# Tuning an antibody Fv against a DjlA-domain protein

The starting design is an antibody Fv that sits on a largely helical face of its target, a co-chaperone DjlA N-terminal domain-containing protein from Neisseriales.

Starting design: VH: QVQLVQSGAEVKKPGASVKVSCKAFGYNFDFYFIHWVRQAPGQGLEWVGWIIPLLGVTNYAQKFQGRVTMTRDTSISTAYMELSRLRSDDTAVYYCARNLILTPYLDIWGQGTMVTVSS VL: DIQMTQSPSSVSASVGDRVTIACRASESIENNLNWYQQRPGKAPQLLIYAASRLQSGVPSRFSGSGSGTDFTLTINSLQPEDFATYYCQQSYSLFDTFGGGTKLEIK

Target: MKTYLPNSPEAAASILSMFLLGNGDAYDDELDAFDRLRVYPLLGLTRKAFIEVFKTYCDNISDEADESGHIRLIDRERAERLFANVTDRKKRIVISALALDLCKADQQIQEGEMALLKHMLACWGLTLADIESEFVRP

The two are predicted to dock like this:
């Protein structure tokens, strides 16, 4: 797995790439929604740069196929390496808000996606209440 | 109390610069975009640009590229807009307004700062 | 840039009337359309977001509708305090744009 500089825009994008894959075949729609929500400048990236990170992430997990040729889309050790690469609390809060938005986007919250989100929050010492209290929802 | 409080009115000559401040109270400044919107006397609203206080990243309307600079000081929860090479048609009330990340609407506005450009 | 066209530019109506204000985008903005009310001498205030969602504290006589390119703001049972100028604003692109405004005058 490619490792980016700690707290870099690419480190954040790698975490979000993991959540995007959990969204199934609609990830193109989520990339377009990211433009409308101004996600790319919020992360400090262009859309093109984000997509390059996403492609690199997909290639890397394809290279992690086990001896049976199977690839785990969600892997605890991989996830924890990605989470450890972001240490800035404000960046952690932003990433968590974006991941929560991705989990809610399809109206069907997958058990795996929600479990991944809760694990990330636990690794970072955050709760869903912490994230929701920072972001007013009508 | 959530509010945005702007600096006072300015009178400037053509060719000068003006810097308007916008101080935030009662909320987490880093997580809200700050927009600047102006309104010439008797005219409509015109978007100037925004800044993301968390990163200092900016985006300006093409009309203002090269003349506007938006900055912030997160330690005092204050955003700034500086407009250079002023012209008489820059006479306007300048507003700051906020939007929360992921919620692209301007829910709180400052009181406005009148900038008058005259010889 | 996405151009926002409001109509009419002004309207006169009586207390109790139903008033409809239109806003058209030059290309689809989905539901990324917000409405603001500006009373004379005051800053604008958010009225409606996401085309149809009322901001907290806004009276229920206000409603928004539309998607894509065509949007409307409706005021049912107009009140004297509704004398103001109304602006639509798209938040679809990185370059926000406002409509030209509609001045509502109450007779």
């Amino acid at each position: 797995m490619k490792t980016y500089l700690p707290n870099s825009p690419e480190a954040a994008a790698s975490i979000l790439s993991m959540f995007l894959l959990g969204n199934g075949d609609a990830y193109d729609d989520e990339l377009d929604a990211f433009d409308r929500l101004r996600v790319y400048p919020l992360l400090g990236l262009t859309r093109k740069a984000f997509i390059e990170v996403f492609k690199t992430y997909c290639d890397n997990i394809s290279d992690e196929a086990d001896e049976s040729g199977h690839i785990r889309l969600i892997d605890r050790e991989r996830a924890e390496r990605l989470f450890a690469n972001v240490t800035d609390r404000k960046k952690r809060i932003v990433i968590s808000a974006l991941a929560l938005d991705l989990c809610k986007a399809d109206q069907q919250i997958q058990e795996g996606e929600m479990a991944l989100l809760k694990h990330m929050l636990a690794c970072w010492g955050l709760t869903l209440a912490d994230i929701e209290s920072e972001f007013v929802r009508p | 109390q959530v509010q945005l409080v702007q600096s006072g009115a300015e009178v400037k000559k053509p060719g000068a610069s003006v810097k308007v401040s916008c101080k935030a109270f009662g909320y987490n400044f880093d997580f809200y975009f700050i927009h600047w919107v102006r309104q010439a006397p008797g005219q409509g609203l015109e978007w100037v640009g925004w800044i993301i206080p968390l990163l200092g990243v900016t985006n300006y309307a093409q009309k203002f590229q090269g003349r506007v600079t938006m900055t912030r000081d997160t330690s005092i929860s204050t955003a700034y807009m500086e407009l250079s090479r002023l012209r008489s048609d820059d006479t306007a009330v300048y507003y700051c307004a906020r939007n929360l990340i992921l919620t692209p609407y301007l829910d709180i506005w400052g009181q406005g700062t009148m900038v008058t450009v005259s010889s | 840039d996405i151009q926002m066209t409001q109509s009419p530019s002004s309207v006169s109506a009586s207390v109790g009337d139903r008033v409809t204000i239109a806003c058209r985008a030059s290309e689809s903005i989905e539901n990324n359309l917000n409405w603001y009310q500006q009373r004379p001498g005051k800053a604008p205030q958010l009225l409606i977001y996401a085309a149809s969602r009322l901001q907290s504290g806004v009276p229920s006589r206000f409603s928004g509708s539309g998607s894509g390119t065509d949007f409307t703001l409706t005021i049912n049972s107009l009140q004297p305090e509704d004398f103001a100028t109304y602006y639509c604003q798209q938040s679809y692109s990185l370059f926000d744009t406002f409509g030209g405004g509609t001045k509502l005058e109450i007779k």

Numbering is sequential along each chain. The heavy-chain loops cover a nonpolar patch around target Leu42, Val94 and Phe135, while the light-chain loops meet target Arg36 and Arg38. All structures and binding outcomes here are computed, not measured. Each round applies its swaps to the baseline, the best design so far.

## Around target Arg36 and Arg38

Problem 1. Only variants predicted to bind better fit the budget. Does heavy-chain p.His35Tyr + p.Pro104Gly qualify?

Solution. It doesn't; predicted binding drops sharply. Heavy-chain His35 and Pro104 both graze target Arg38, and the proline also brushes Arg36 and Leu37. The variant cannot be placed reliably. Tyrosine may crowd the site, or glycine may loosen CDR-H3.

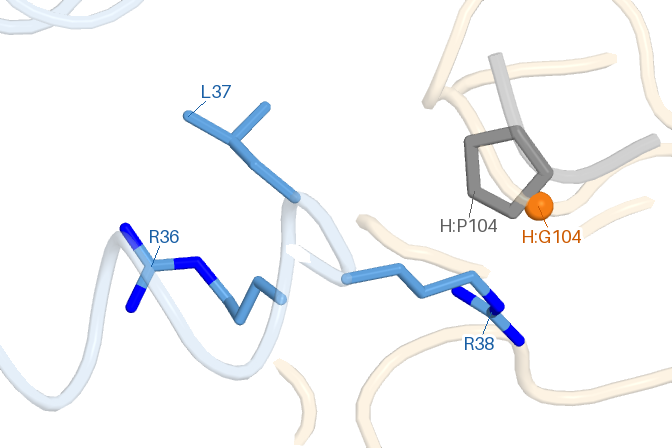
Heavy-chain p.Pro104Gly beside target Arg36, Leu37 and Arg38, with the old side chain gray, the new one orange and target residues blue. These views use one predicted model apiece and draw its polar contacts as dashes; the description keeps to bonds found in a majority of the models.

Problem 2. Does heavy-chain p.Trp50Val + p.Leu55Phe strengthen binding?

Solution. No, modelled binding gets much weaker. Heavy-chain Trp50 rests against target Arg38 and Pro41, while heavy-chain Leu55 skims the stretch from Pro41 to Gly44. No dependable pose emerges. Valine probably cannot replace the broad tryptophan ring, though phenylalanine may share the blame.

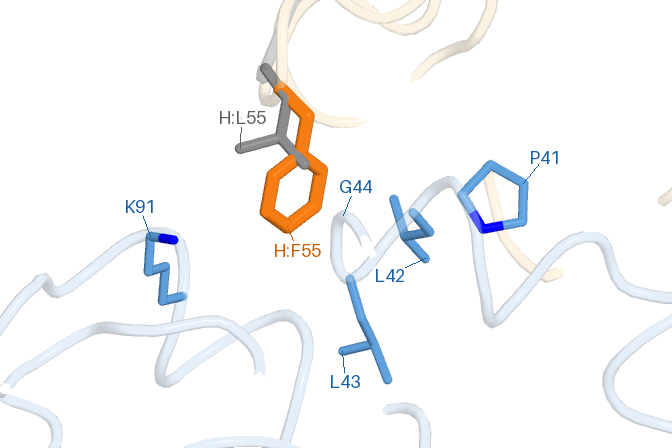
Heavy-chain p.Leu55Phe, laid onto the baseline's pose, near target Pro41 to Gly44 and Lys91.

Problem 3. How would you characterise the outcome of light-chain p.Glu30Asp + p.Asp96Ile?

Solution. Severely impaired binding is predicted. Light-chain Glu30 and Asp96 form salt bridges with target Arg36 and Arg38, respectively. The new contacts are uncertain, but aspartate shortens one acidic side chain and isoleucine removes the other's charge, plausibly disturbing both pairings.

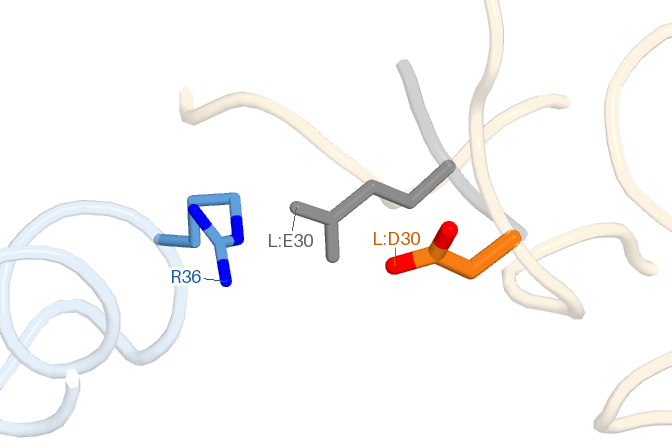
Light-chain p.Glu30Asp beside target Arg36.

## The nonpolar patch and its charged flanks

Problem 4. Does heavy-chain p.Asp30Trp damage binding?

Solution. It does; predicted binding suffers. Heavy-chain Asp30 lies against target Lys90 and forms a salt bridge with it. The variant has no trustworthy pose, but a bulky, neutral ring cannot supply that charge pairing, which may explain the loss.

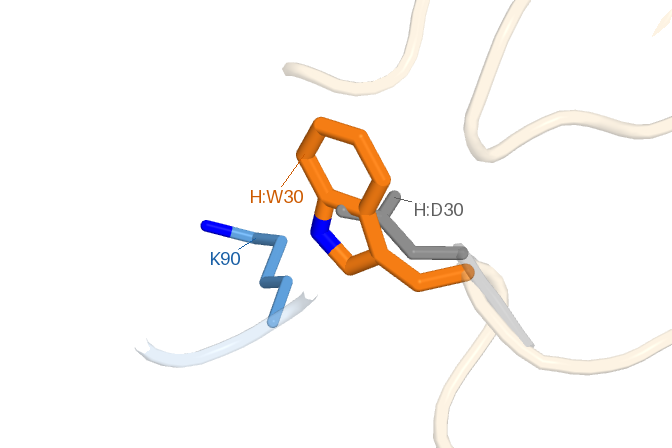
Heavy-chain p.Asp30Trp beside target Lys90.

Problem 5. Would heavy-chain p.Ile101Val + light-chain p.Tyr49Phe improve, impair or maintain binding?

Solution. It is expected to impair binding greatly. Heavy-chain Ile101 nestles among target Leu42, Val94 and Phe135, whereas light-chain Tyr49, in the framework, makes no consistent target contact. Valine, one carbon smaller, may underfill the patch. With the pose unresolved, an indirect framework effect also remains possible.

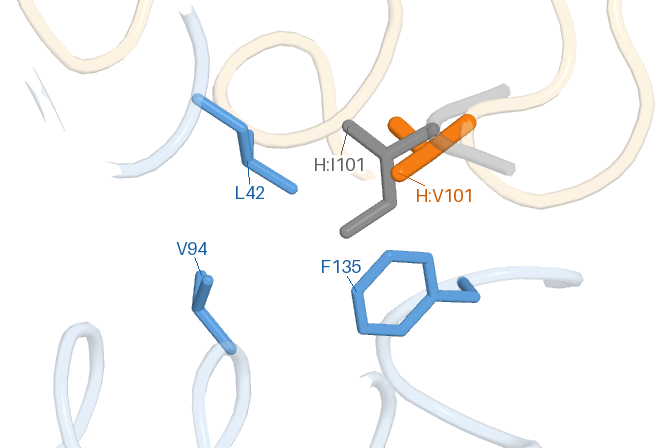
Heavy-chain p.Ile101Val with target Leu42, Val94 and Phe135.

Problem 6. If only improvements are worth making, does light-chain p.Glu30Asp alone qualify?

Solution. It doesn't; computed binding goes down. The charge is retained, so glutamate's longer reach toward target Arg36 probably matters, although no reliable structure confirms this. The loss is milder than in round 3, suggesting that replacing light-chain Asp96 does additional harm there.

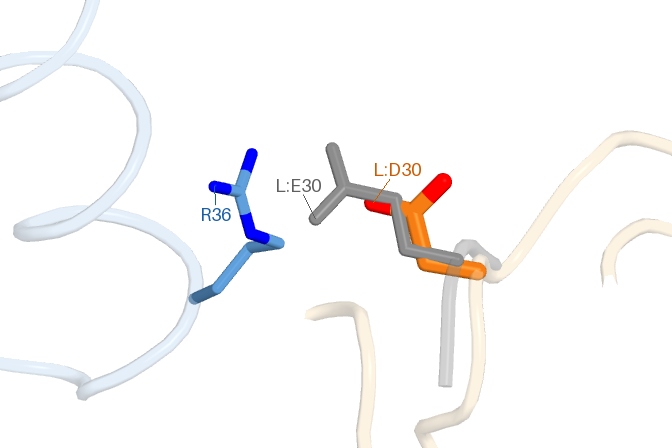
Light-chain p.Glu30Asp with target Arg36.

## The CDR3 loops and CDR-H2

Problem 7. Does heavy-chain p.Tyr105Trp strengthen binding?

Solution. Yes, it strengthens predicted binding and joins the baseline. Heavy-chain Tyr105 has no persistent target contact, whereas tryptophan reaches target Pro138. Aromatic rings pack well against proline, and this gain seems to outweigh the lost contact between heavy-chain Trp50 and target Arg38.

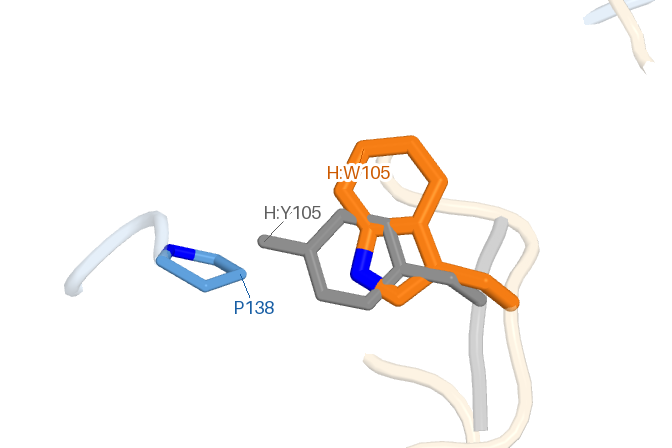
Heavy-chain p.Tyr105Trp beside target Pro138.

Problem 8. What is the binding outcome of heavy-chain p.Leu100Tyr + light-chain p.Ser91Asp?

Solution. Heavily impaired binding, by prediction. Heavy-chain Leu100 leans on target Phe135, and light-chain Ser91 makes a backbone hydrogen bond to target Arg38. The variant finds no convincing placement. Tyrosine may be too large, or aspartate costly to bury; this round cannot separate the two.

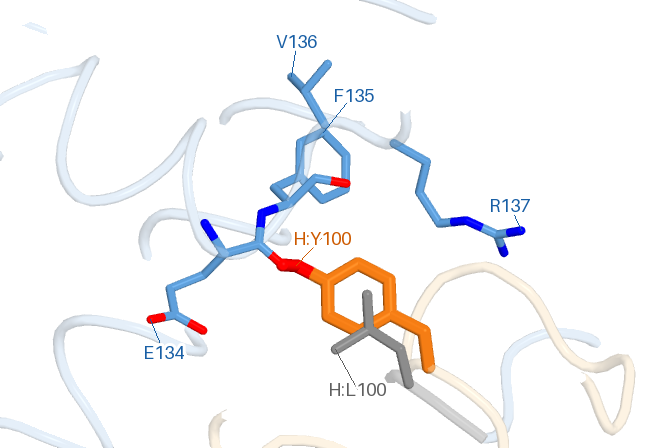
Heavy-chain p.Leu100Tyr near target Glu134 to Arg137.

Problem 9. Does heavy-chain p.Leu55Asn + light-chain p.Ser93Gly damage binding?

Solution. It doesn't; modelled binding improves greatly, and both swaps enter the baseline. Heavy-chain Leu55 packs against target Leu43, whereas asparagine hydrogen-bonds to the backbone of target Pro41 and Leu42. Light-chain Gly93 keeps serine's backbone hydrogen bond to target Arg38, though light-chain Leu94 loses its packing there. An amide satisfying exposed backbone is a plausible source of the gain, but neither swap is tested alone.

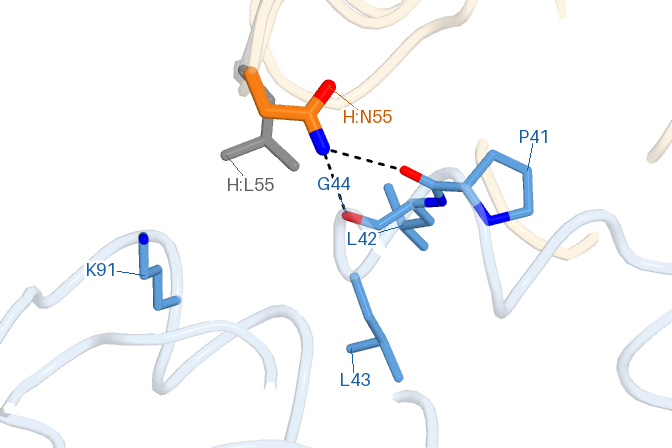
Heavy-chain p.Leu55Asn near target Pro41 to Gly44 and Lys91.

## Around target Phe135

Problem 10. Would you expect heavy-chain p.Phe31Asp + p.Leu100Tyr to improve, impair or maintain binding?

Solution. It is predicted to impair binding severely. Heavy-chain Phe31 contacts target Lys90, Ile93, Val94, Glu134 and Phe135, the last shared with heavy-chain Leu100. The new arrangement is uncertain. Aspartate would put charge against a largely nonpolar surface, but the tyrosine also features in round 8's loss and may contribute.

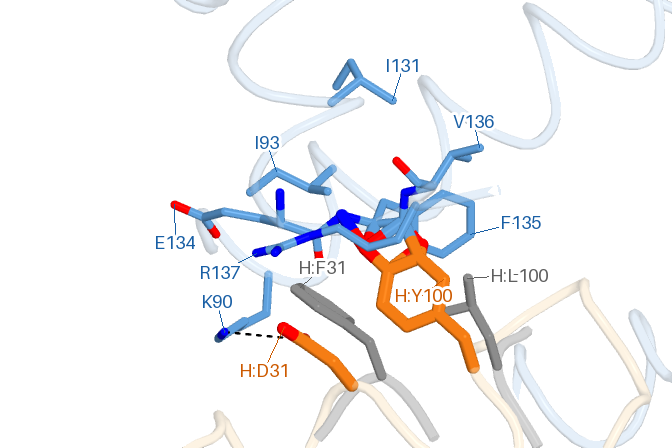
Heavy-chain p.Phe31Asp + p.Leu100Tyr with target residues including Lys90, Ile93, Glu134 and Phe135.

Problem 11. Does heavy-chain p.Leu100Gln qualify for a budget reserved for improvements?

Solution. It doesn't; predicted binding is about flat, so leucine stays. Glutamine preserves the packing against target Phe135, adds contact with Val136 and hydrogen-bonds to that residue's backbone. The cost of stripping water from the amide may cancel those gains.

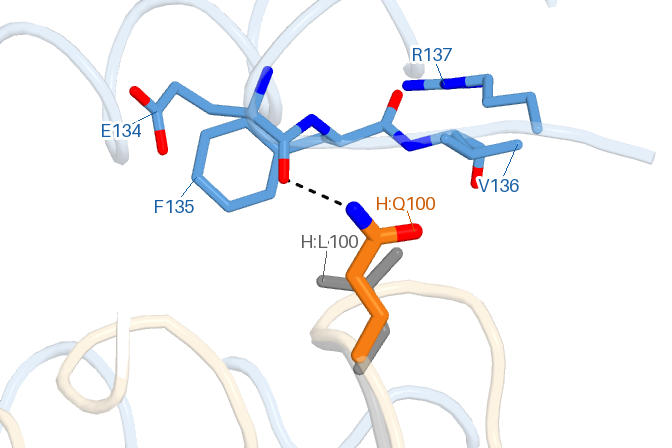
Heavy-chain p.Leu100Gln near target Glu134 to Arg137.

Problem 12. Does heavy-chain p.Tyr32Glu strengthen binding?

Solution. No, computed binding gets weaker. Heavy-chain Tyr32 lightly touches target Phe135 and Arg137, while glutamate brushes only Phe135. Heavy-chain Ile101 also loses its packing against target Val94, suggesting that the ring helps position CDR-H3.

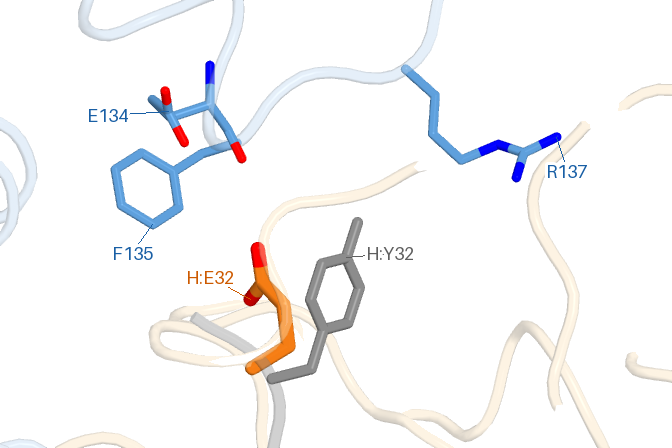
Heavy-chain p.Tyr32Glu with target Glu134, Phe135 and Arg137.

## Along target Arg36 to Gly44

Problem 13. How would you characterise the outcome of heavy-chain p.Pro104Thr?

Solution. Improved binding is predicted, and the swap joins the baseline. Proline grazes target Leu37, and threonine just reaches Arg36 and Arg38. Meanwhile, heavy-chain Leu102 stops packing against target Leu37 and Asp101. These contacts do not explain the gain.

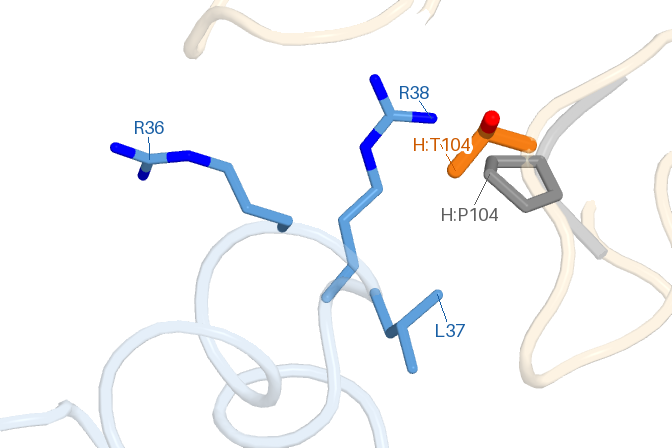
Heavy-chain p.Pro104Thr beside target Arg36, Leu37 and Arg38.

Problem 14. Does heavy-chain p.Tyr27Asp + p.Asn55Met damage binding?

Solution. It does; modelled binding suffers, and the baseline stands. Neither residue at heavy-chain position 27 steadily contacts the target. Methionine trades asparagine's hydrogen bonds to target Pro41 and Leu42 for packing against Leu43. Elsewhere, heavy-chain Phe33 gains target Leu42, heavy-chain Leu102 exchanges target Leu98 for Asp101, and heavy-chain Trp50 and Leu54 lose target Arg38 (a contact restored since round 7) and Lys90, respectively. Blaming the missing hydrogen bonds fits round 9, although the swap at position 27 could act indirectly.

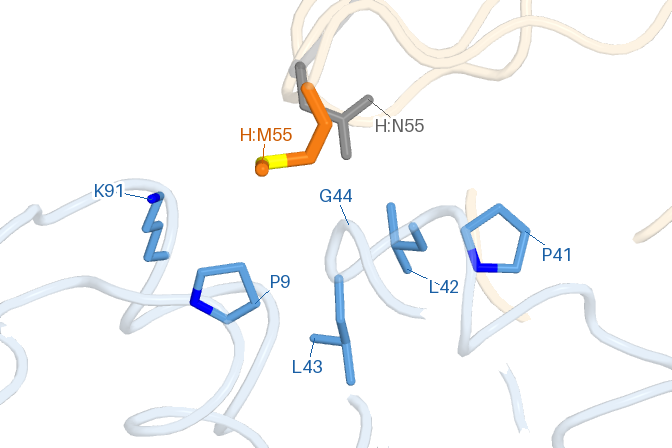
Heavy-chain p.Asn55Met near target Pro9, Pro41 to Gly44 and Lys91.

## The whole interface

The best design carries heavy-chain p.Leu55Asn + p.Pro104Thr + p.Tyr105Trp and light-chain p.Ser93Gly. It is predicted to bind far better than the start, with a confidently modelled interface.

Final design: VH: QVQLVQSGAEVKKPGASVKVSCKAFGYNFDFYFIHWVRQAPGQGLEWVGWIIPLNGVTNYAQKFQGRVTMTRDTSISTAYMELSRLRSDDTAVYYCARNLILTTWLDIWGQGTMVTVSS VL: DIQMTQSPSSVSASVGDRVTIACRASESIENNLNWYQQRPGKAPQLLIYAASRLQSGVPSRFSGSGSGTDFTLTINSLQPEDFATYYCQQSYGLFDTFGGGTKLEIK

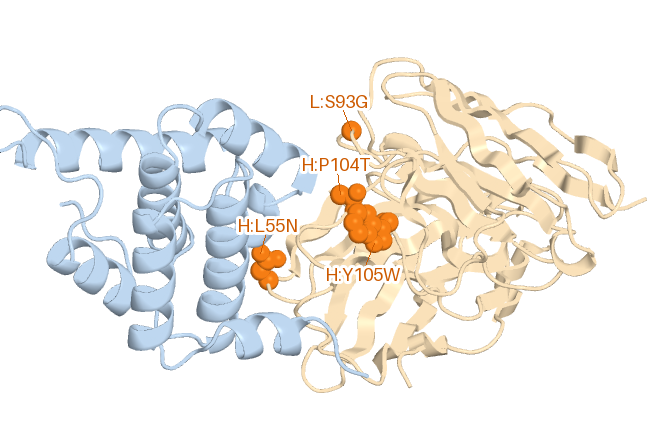
The final complex, with the target pale blue, the binder pale orange and side chains that differ from the start as orange spheres.

The predictions favor nonpolar side chains over the target's helical patch: heavy-chain Phe31 and Ile101 cover target Val94 and Phe135, with heavy-chain Leu102 on target Ala97 and Leu98. They also favor acids facing the target's basic residues, pairing heavy-chain Asp30 with Lys90, light-chain Glu30 with Arg36 and light-chain Asp96 with Arg38.

Elsewhere in the heavy chain, the favored pattern has aromatic rings at 32 and 50, tryptophan at 105, threonine at 104 and an asparagine at 55 that bonds to target backbone, the last accompanied by light-chain Gly93. Heavy-chain position 100 accepts leucine or glutamine.

Single swaps argue against shortening light-chain Glu30, replacing heavy-chain Asp30 with a bulky neutral ring, or making heavy-chain Tyr32 acidic. Paired swaps warn, less specifically, against shrinking heavy-chain Trp50 or Ile101, charging heavy-chain Phe31, or placing tyrosine at heavy-chain position 100.